The surface we are looking at is a stretch of beta strand, rich in aromatic side chains and flanked by helices. It belongs to a putative Fis family transcriptional regulator from Kangiella, and the binder covering it is a nanobody.

The target sequence: MTKTDKKTEKLIVKTLTDACHVLTDSVEGFEWLTHFVDYDAFPQSLEIVCIFDTEDSLSKALQEHQDSFIGSVISDKLQSINVPLKNHAKQINFDSEEACEKEHKGNWARRFLSQ

The starting nanobody: QVQLVESGGGLVQAGGSLRLSCAASGNIYSVNVMGWYRQTPGSQRELVATIFRALPIKAGNTNYVDSVKGRFTISGDNAKNTVYLQMSSLKPEDTAVYYCNLIPKKSRNGNSYSYWGQGTQVTVSS

Backbone model:
């Protein structure tokens, strides 16, 4: 990881912190988000995972097309730090605490690796 | 590089408590597992506790070795990039050097480097 990559990572974390606050306030059931990145294949390797509390709240959000709203909030904020998301559908993914509890006993480290 | 700085070790009587801290700096990636290992002379390092972290705000999904369950609690403060080990009801067999560990997850496919602190001595007297 280069010195430039370290600066980019800090900016992404700060930017996604802001996005998380907006989304928690705006989207029912939205709990947290995080990201994965390989700077050797950046920016297309950047993946954001958005975590809802329950499967019901996630399903409702998707039925109401809030994935488009979530995508726009995240994409606009990342654009402000020159991190374009070219393919929202592949780079922004959704999950829930409830699914992790049922399938991996709440172990996010195992669940993230299985995907 | 990642740097890990442990603190909080020392000498304590059996039944006492200590709180270890590990502050992480450098390139630690948003998703990582931090934890504590311990080692006595002549033995391999033993896992004590781990915590899953996902910046900005997630710190949870803890795991413990059986010998410390109910006595030790691992926790994290993502804003400070710091994890803690609260050790209670300490026993002489808990005497060891305690090492902080960090395994970053830069992608889901996740080749990971393990980073270690220099260790902090915990001594529990009878």
């Amino acid at each position: 990881m280069t010195k430039t990559d370290k600066k980019t990572e800090k900016l992404i974390v700060k930017t996604l912190t802001d996005a998380c606050h907006v989304l928690t306030d705006s989207v029912e059931g939205f709990e947290w988000l995080t990201h994965f990145v390989d700077y050797d294949a950046f920016p297309q390797s950047l993946e954001i995972v958005c975590i809802f509390d329950t499967e019901d709240s996630l399903s409702k959000a998707l039925q109401e097309h809030q994935d488009s709203f979530i995508g726009s909030v995240i994409s606009d904020k990342l654009q402000s730090i020159n991190v374009p998301l070219k393919n929202h559908a592949k780079q922004i993914n959704f999950d829930s605490e409830e699914a992790c509890e049922k399938e991996h006993k709440g172990n996010w480290a195992r669940r993230f690796l299985s995907q | 590089q990642v740097q890990l700085v442990e603190s909080g070790g020392g000498l304590v009587q059996a039944g006492g408590s200590l709180r270890l801290s590990c502050a992480a700096s450098g390139n630690i990636y948003s998703v990582n597992v931090m934890g504590w290992y311990r080692q006595t002379p002549g033995s391999q390092r033993e896992l004590v506790a781990t915590i899953f972290r996902a910046l900005p705000i997630k710190a949870g999904n803890t795991n413990y070795v059986d010998s410390v369950k109910g006595r030790f609690t691992i926790s994290g403060d993502n804003a400070k990039n710091t994890v803690y080990l609260q050790m209670s009801s300490l026993k002489p067999e808990d005497t060891a050097v305690y090492y902080c560990n960090l395994i970053p997850k830069k992608s889901r496919n996740g080749n990971s480097y393990s980073y270690w602190g220099q260790g902090t001595q915990v001594t529990v007297s009878s």

Numbering is sequential along each chain and follows no antibody scheme. Every structure and binding effect here comes from computation, and none from measurement.

At the start, the nanobody's CDR1 loop lies against target Met1, Tyr39 and the strand from Thr34 to Phe36. CDR2 covers target Trp32, Trp108 and Phe112, while CDR3 reaches target Val37 and Glu47. Each design makes substitutions in the running best, initially this nanobody.

## Design 1: positions 107 and 108

Ser107 to Tyr with Arg108 to Tyr is predicted to destabilize the complex greatly. The serine only grazes the target, but the arginine lies against target Phe36 and Phe112 and forms a salt bridge with Glu47. Tyrosine cannot supply that charge, which may matter, although the variant has no reliable pose to inspect.

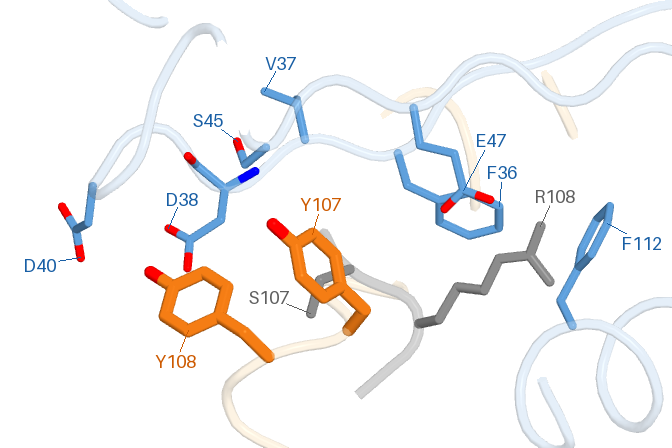
Ser107 to Tyr and Arg108 to Tyr, overlaid on the earlier pose near target Phe36 and Glu47, with old side chains gray, new ones orange and target residues blue. Dashes in these pictures mark polar contacts in a single prediction; some don't hold up in repeat predictions, and the text doesn't count them.

## Design 2: positions 55 and 57

Leu55 to Pro and Ile57 to Phe together are predicted to stabilize the complex, and both are carried forward. Proline gives up a backbone hydrogen bond to target Thr34 and rests against Val13. Phenylalanine loses target Cys20 but keeps Trp32. A stiffer loop or a pairing of aromatic rings could explain the gain.

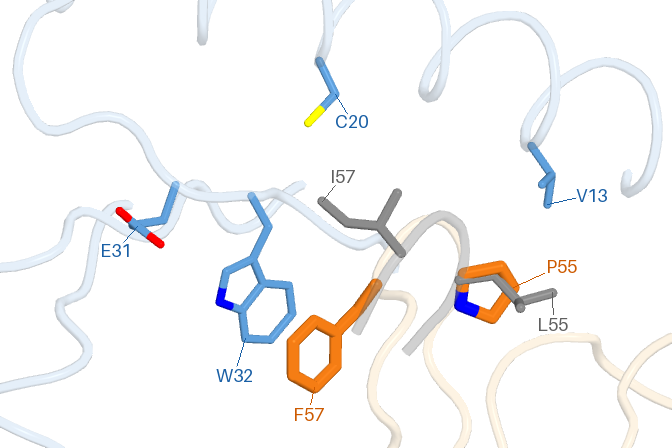
Leu55 to Pro and Ile57 to Phe, with target Val13, Cys20 and Trp32.

## Design 3: positions 27, 29 and 105

Next come Asn27 to Tyr, Tyr29 to Phe and Lys105 to Met, and the prediction is strong destabilization. Position 27 still touches target Met1. Without its hydroxyl, residue 29 loses a hydrogen bond to the target's Tyr39 backbone and shifts to Glu9. Methionine likewise loses lysine's bond to the target's Phe112 backbone. These polar anchors may help seat the loops.

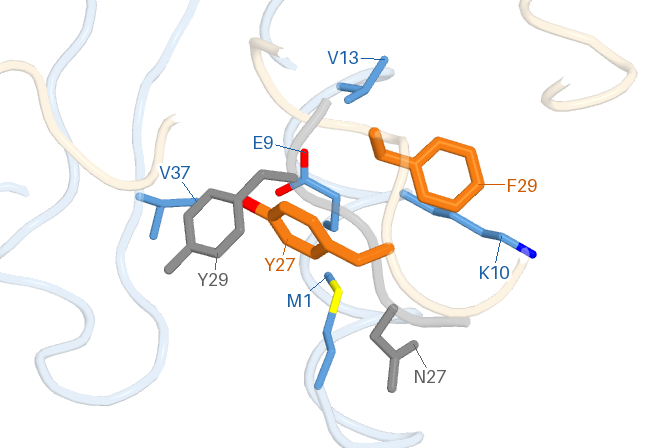
Asn27 to Tyr and Tyr29 to Phe near target Met1 and Glu9, with the old binder overlaid on the new pose.

## Design 4: positions 31 and 108

Val31 to His with Arg108 to Tyr is predicted to destabilize the complex severely, leaving the binder's placement uncertain. Valine sits against target His35 and Phe36, where a larger, polar ring may fit poorly. Once again, we also remove the charge that pairs with target Glu47.

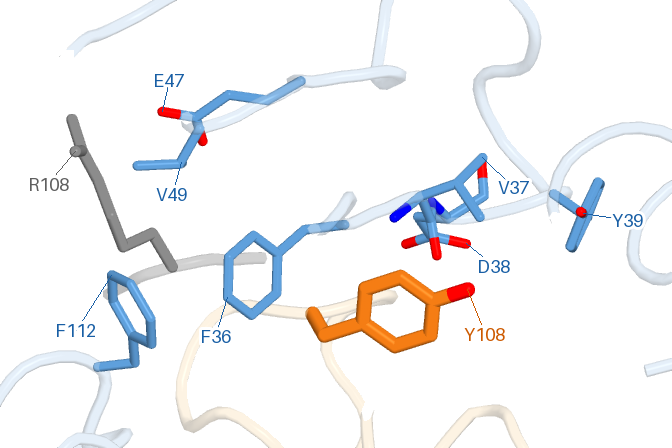
Arg108 to Tyr, overlaid on the earlier pose beside target Phe36, Glu47 and Phe112.

## Design 5: positions 57 and 107

With Phe57 to Met and Ser107 to Thr, the complex is predicted to be far less stable. No dependable pose emerges. Flexible methionine may be a poor replacement for a flat ring against target Trp32, though threonine's extra methyl near target Phe36 could also contribute.

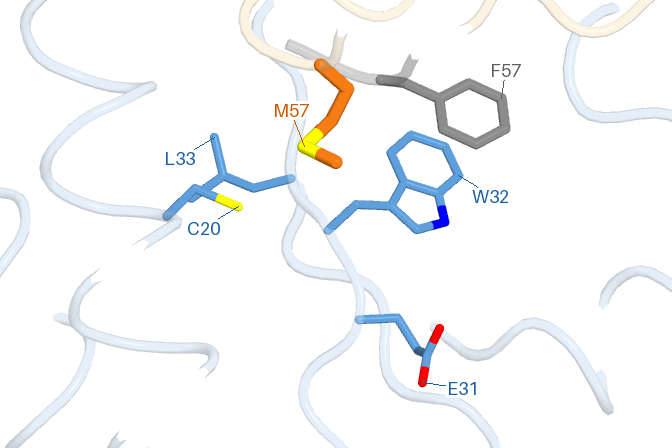
Phe57 to Met, with target Cys20 and Trp32.

## Design 6: positions 34, 110 and 113

Met34 to Trp, Gly110 to Thr and Tyr113 to Asp are predicted to stabilize the complex, giving a new running best. None of the new residues holds a steady target contact, and glycine's backbone hydrogen bond to target Ser114 disappears. Elsewhere, binder Asn27 gains target Lys6, and binder Asn111 gains target Leu113. The effect may be indirect, since the local contacts do not explain it.

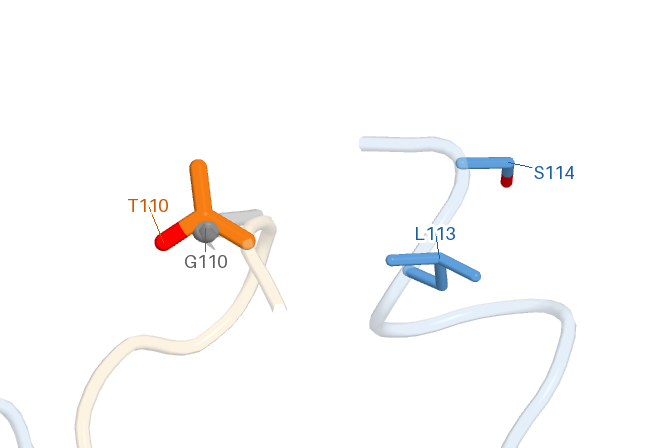
Gly110 to Thr, with target Leu113 and Ser114.

## Design 7: positions 29, 30 and 57

Combining Tyr29 to His, Ser30 to Ala and Phe57 to Glu brings a large predicted destabilization, and the binder cannot be placed with confidence. Histidine may not reach the target's Tyr39 backbone, alanine lacks serine's hydroxyl for bonding to target Glu9, and glutamate puts a charge where a ring meets target Trp32. Any of these could be responsible.

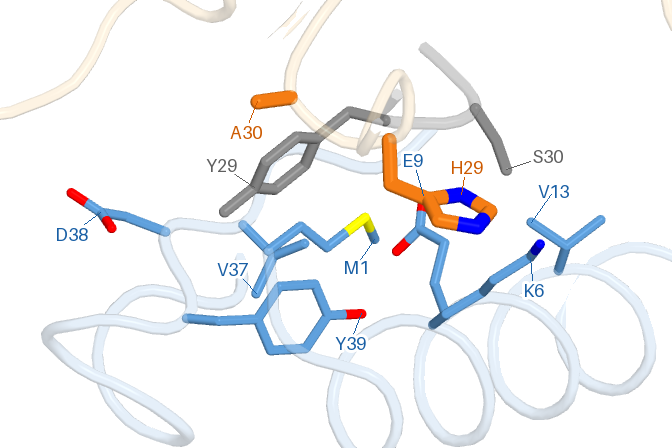
Tyr29 to His and Ser30 to Ala, overlaid on the earlier pose near target Glu9, Val37 and Tyr39.

## Design 8: positions 54 and 111

Ala54 to Leu with Asn111 to Arg is predicted to destabilize the complex sharply. Leucine actually touches more than alanine does, reaching target Trp32, Thr34 and Phe112. But residue 111 loses target Leu113, and CDR1 loses contacts with target Met1, Lys6 and Val37. Added bulk in one place may unseat the binder in another.

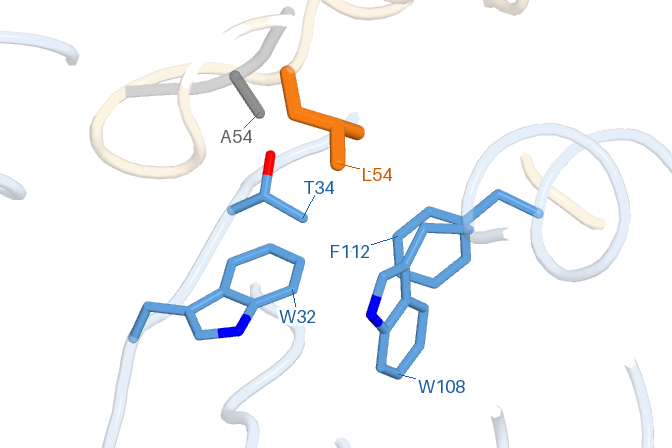
Ala54 to Leu, with target Trp32, Thr34 and Phe112.

## Design 9: positions 106 and 111

For Lys106 to Trp and Asn111 to Val, we get strong predicted destabilization and no trustworthy pose. Lysine pairs its backbone with target Val37 and lies beside acidic Asp38, a setting that may not suit a bulky, neutral ring. The asparagine's contact with target Leu113 is also at risk.

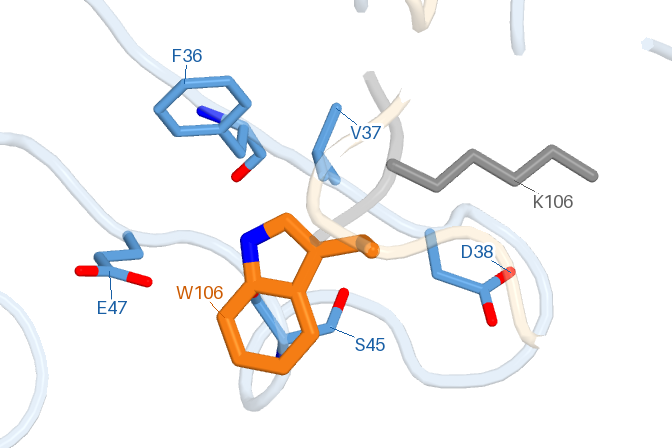
Lys106 to Trp, with target Val37 and Asp38.

## Design 10: positions 55 and 57

Pro55 to Leu and Phe57 to Ile restore the starting residues and are predicted to destabilize the complex greatly. The old contacts with target Thr34 and Cys20 return, but binder Tyr29 loses target Met1 and its bond to Tyr39. This suggests that the proline and phenylalanine pair influences how CDR1 sits.

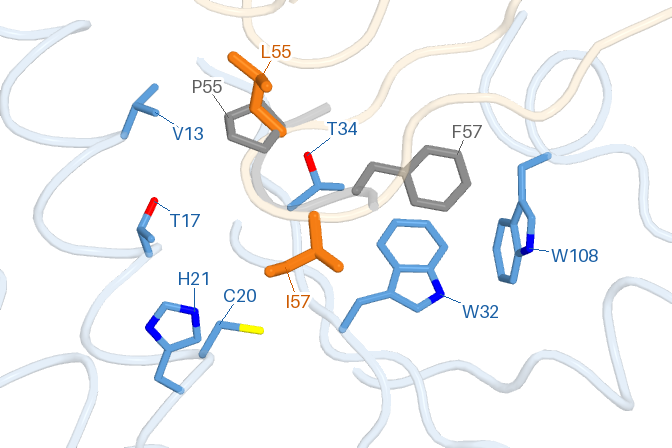
Pro55 to Leu and Phe57 to Ile, with target Val13, Cys20, Trp32 and Thr34.

## Design 11: positions 30, 107 and 108

Ser30 to Asp, Ser107 to Leu and Arg108 to Ser are predicted to leave the complex much less stable, with its geometry unresolved. Aspartate could repel target Glu9, and leucine adds bulk near target Phe36. Serine has neither arginine's charge for target Glu47 nor its reach toward Val49.

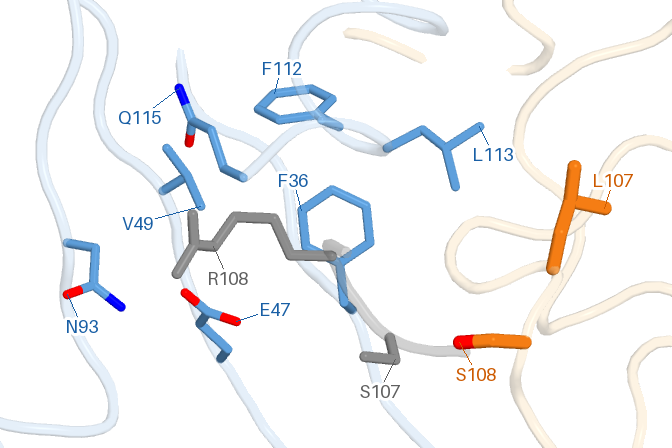
Ser107 to Leu and Arg108 to Ser, overlaid on the earlier pose near target Phe36, Glu47 and Val49.

## Design 12: positions 57 and 110

Phe57 to Val with Thr110 to Gly is predicted to destabilize the complex severely, and no convincing pose is found. Earlier running bests tolerate Gly110, so suspicion falls on valine, which may be too short to cover target Trp32.

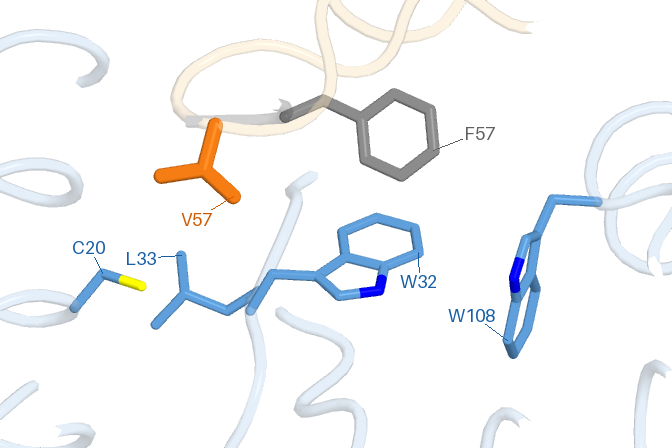
Phe57 to Val, with target Cys20 and Trp32.

## Design 13: positions 52 and 104

Phe52 to Leu and Pro104 to Leu are predicted to stabilize the complex, and both join the running best. Leu52 lets go of target Trp32 but keeps Trp108, Ala109 and Phe112, while Leu104 makes no lasting contact. In CDR1, Ser30 gains a hydrogen bond to the target's Val37 backbone as Tyr29 loses its bond to Tyr39. A smaller residue at 52 or a freer backbone at 104 may let the loops resettle.

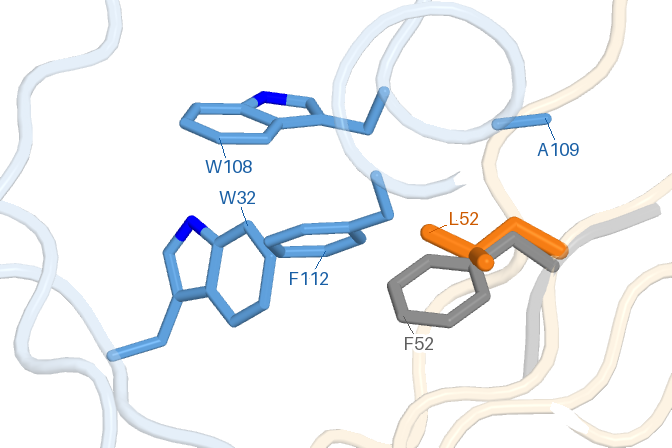
Phe52 to Leu, with target Trp32, Trp108, Ala109 and Phe112.

## Design 14: positions 33 and 107

Val33 to Ser with Ser107 to Asp gives a large predicted destabilization, without a reliable pose. Valine covers target Ala109 and Leu113, a nonpolar patch that serine probably suits poorly. Aspartate would also bring a negative charge near target Glu47.

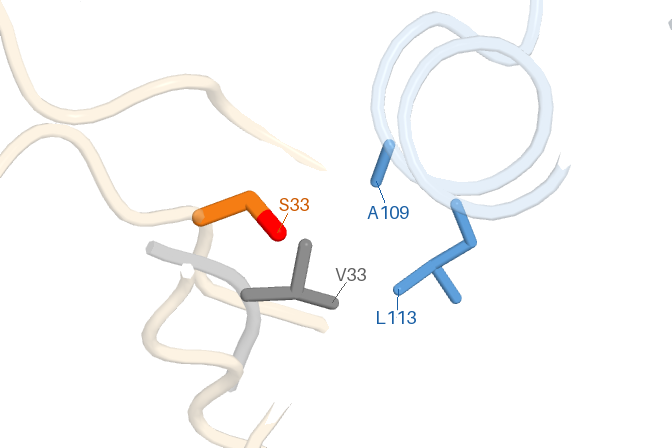
Val33 to Ser, with target Ala109 and Leu113.

## Design 15: positions 29 and 106

Tyr29 to Arg and Lys106 to Arg are predicted to destabilize the complex strongly. Arg106 preserves lysine's contacts with target Val37 and Asp38. Arg29, however, only brushes target Met1 and Val37, whereas tyrosine nestles against both, plus Glu9 and Tyr39. Losing that ring is the likelier cause.

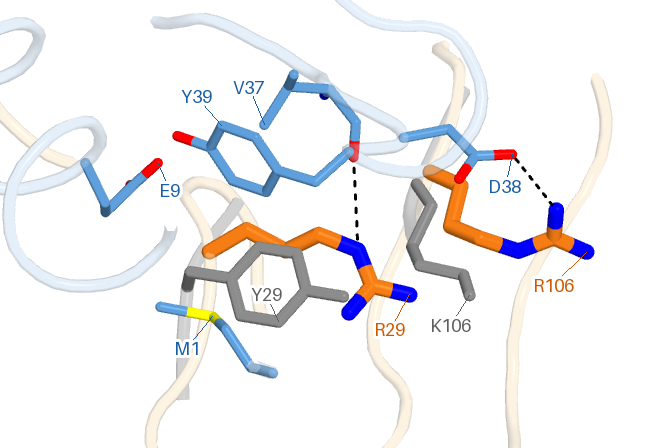
Tyr29 to Arg and Lys106 to Arg, with target Met1, Val37, Asp38 and Tyr39.

## Design 16: positions 52, 55 and 57

Together, Leu52 to Phe, Pro55 to Ile and Phe57 to Val are predicted to destabilize the complex greatly. Phe52 regains target Trp32, but Val57 makes no steady contact. Ile55 touches target Val13 and lacks the backbone hydrogen bonds that proline now makes to target Thr34 and His35. CDR2 seems to lose part of its hold on the strand.

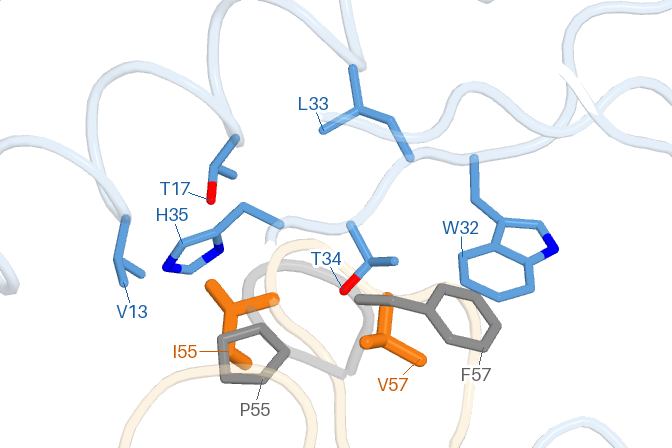
Pro55 to Ile and Phe57 to Val, with target Val13, Trp32, Thr34 and His35.

## What this surface asks of a binder

The overall best is design 13, whose complex is predicted to be far more stable than the starting one, with a confidently modelled interface. It carries Met34 to Trp, Phe52 to Leu, Leu55 to Pro, Ile57 to Phe, Pro104 to Leu, Gly110 to Thr and Tyr113 to Asp.

Its sequence: QVQLVESGGGLVQAGGSLRLSCAASGNIYSVNVWGWYRQTPGSQRELVATILRAPPFKAGNTNYVDSVKGRFTISGDNAKNTVYLQMSSLKPEDTAVYYCNLILKKSRNTNSDSYWGQGTQVTVSS

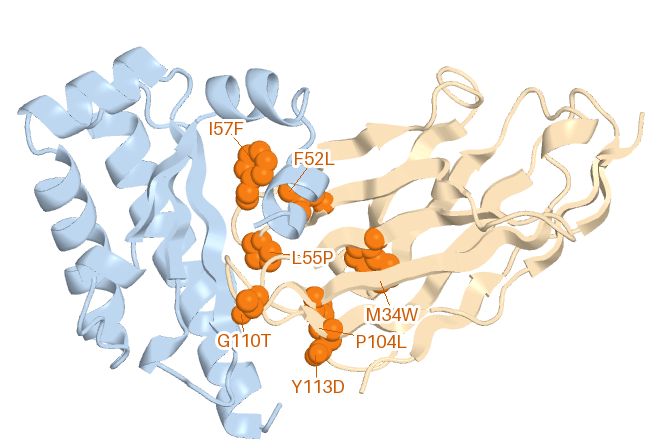
The whole final complex, with the target pale blue, the binder pale orange and side chains that differ from the start as orange spheres.

No substitution is tested alone, so our lessons are inferences. In CDR2, the predictions favor Pro55 along the target strand paired with Phe57 on target Trp32, and a hydrophobic residue such as Leu52 against target Trp108 and Phe112. In CDR1, they favor Tyr29 against target Met1 and Tyr39, a small hydrogen-bonding Ser30, and compact valines at 31 and 33. In CDR3, they favor Lys106 pairing its backbone with target Val37, a small Ser107, and the long, positive Arg108 across target Phe36 and Glu47.

The predictions argue against giving up the ring at 57, the tyrosine at 29 or the arginine at 108. They also disfavor acidic residues near target Glu9 and Glu47, and extra bulk that gains contacts for one loop at the expense of another.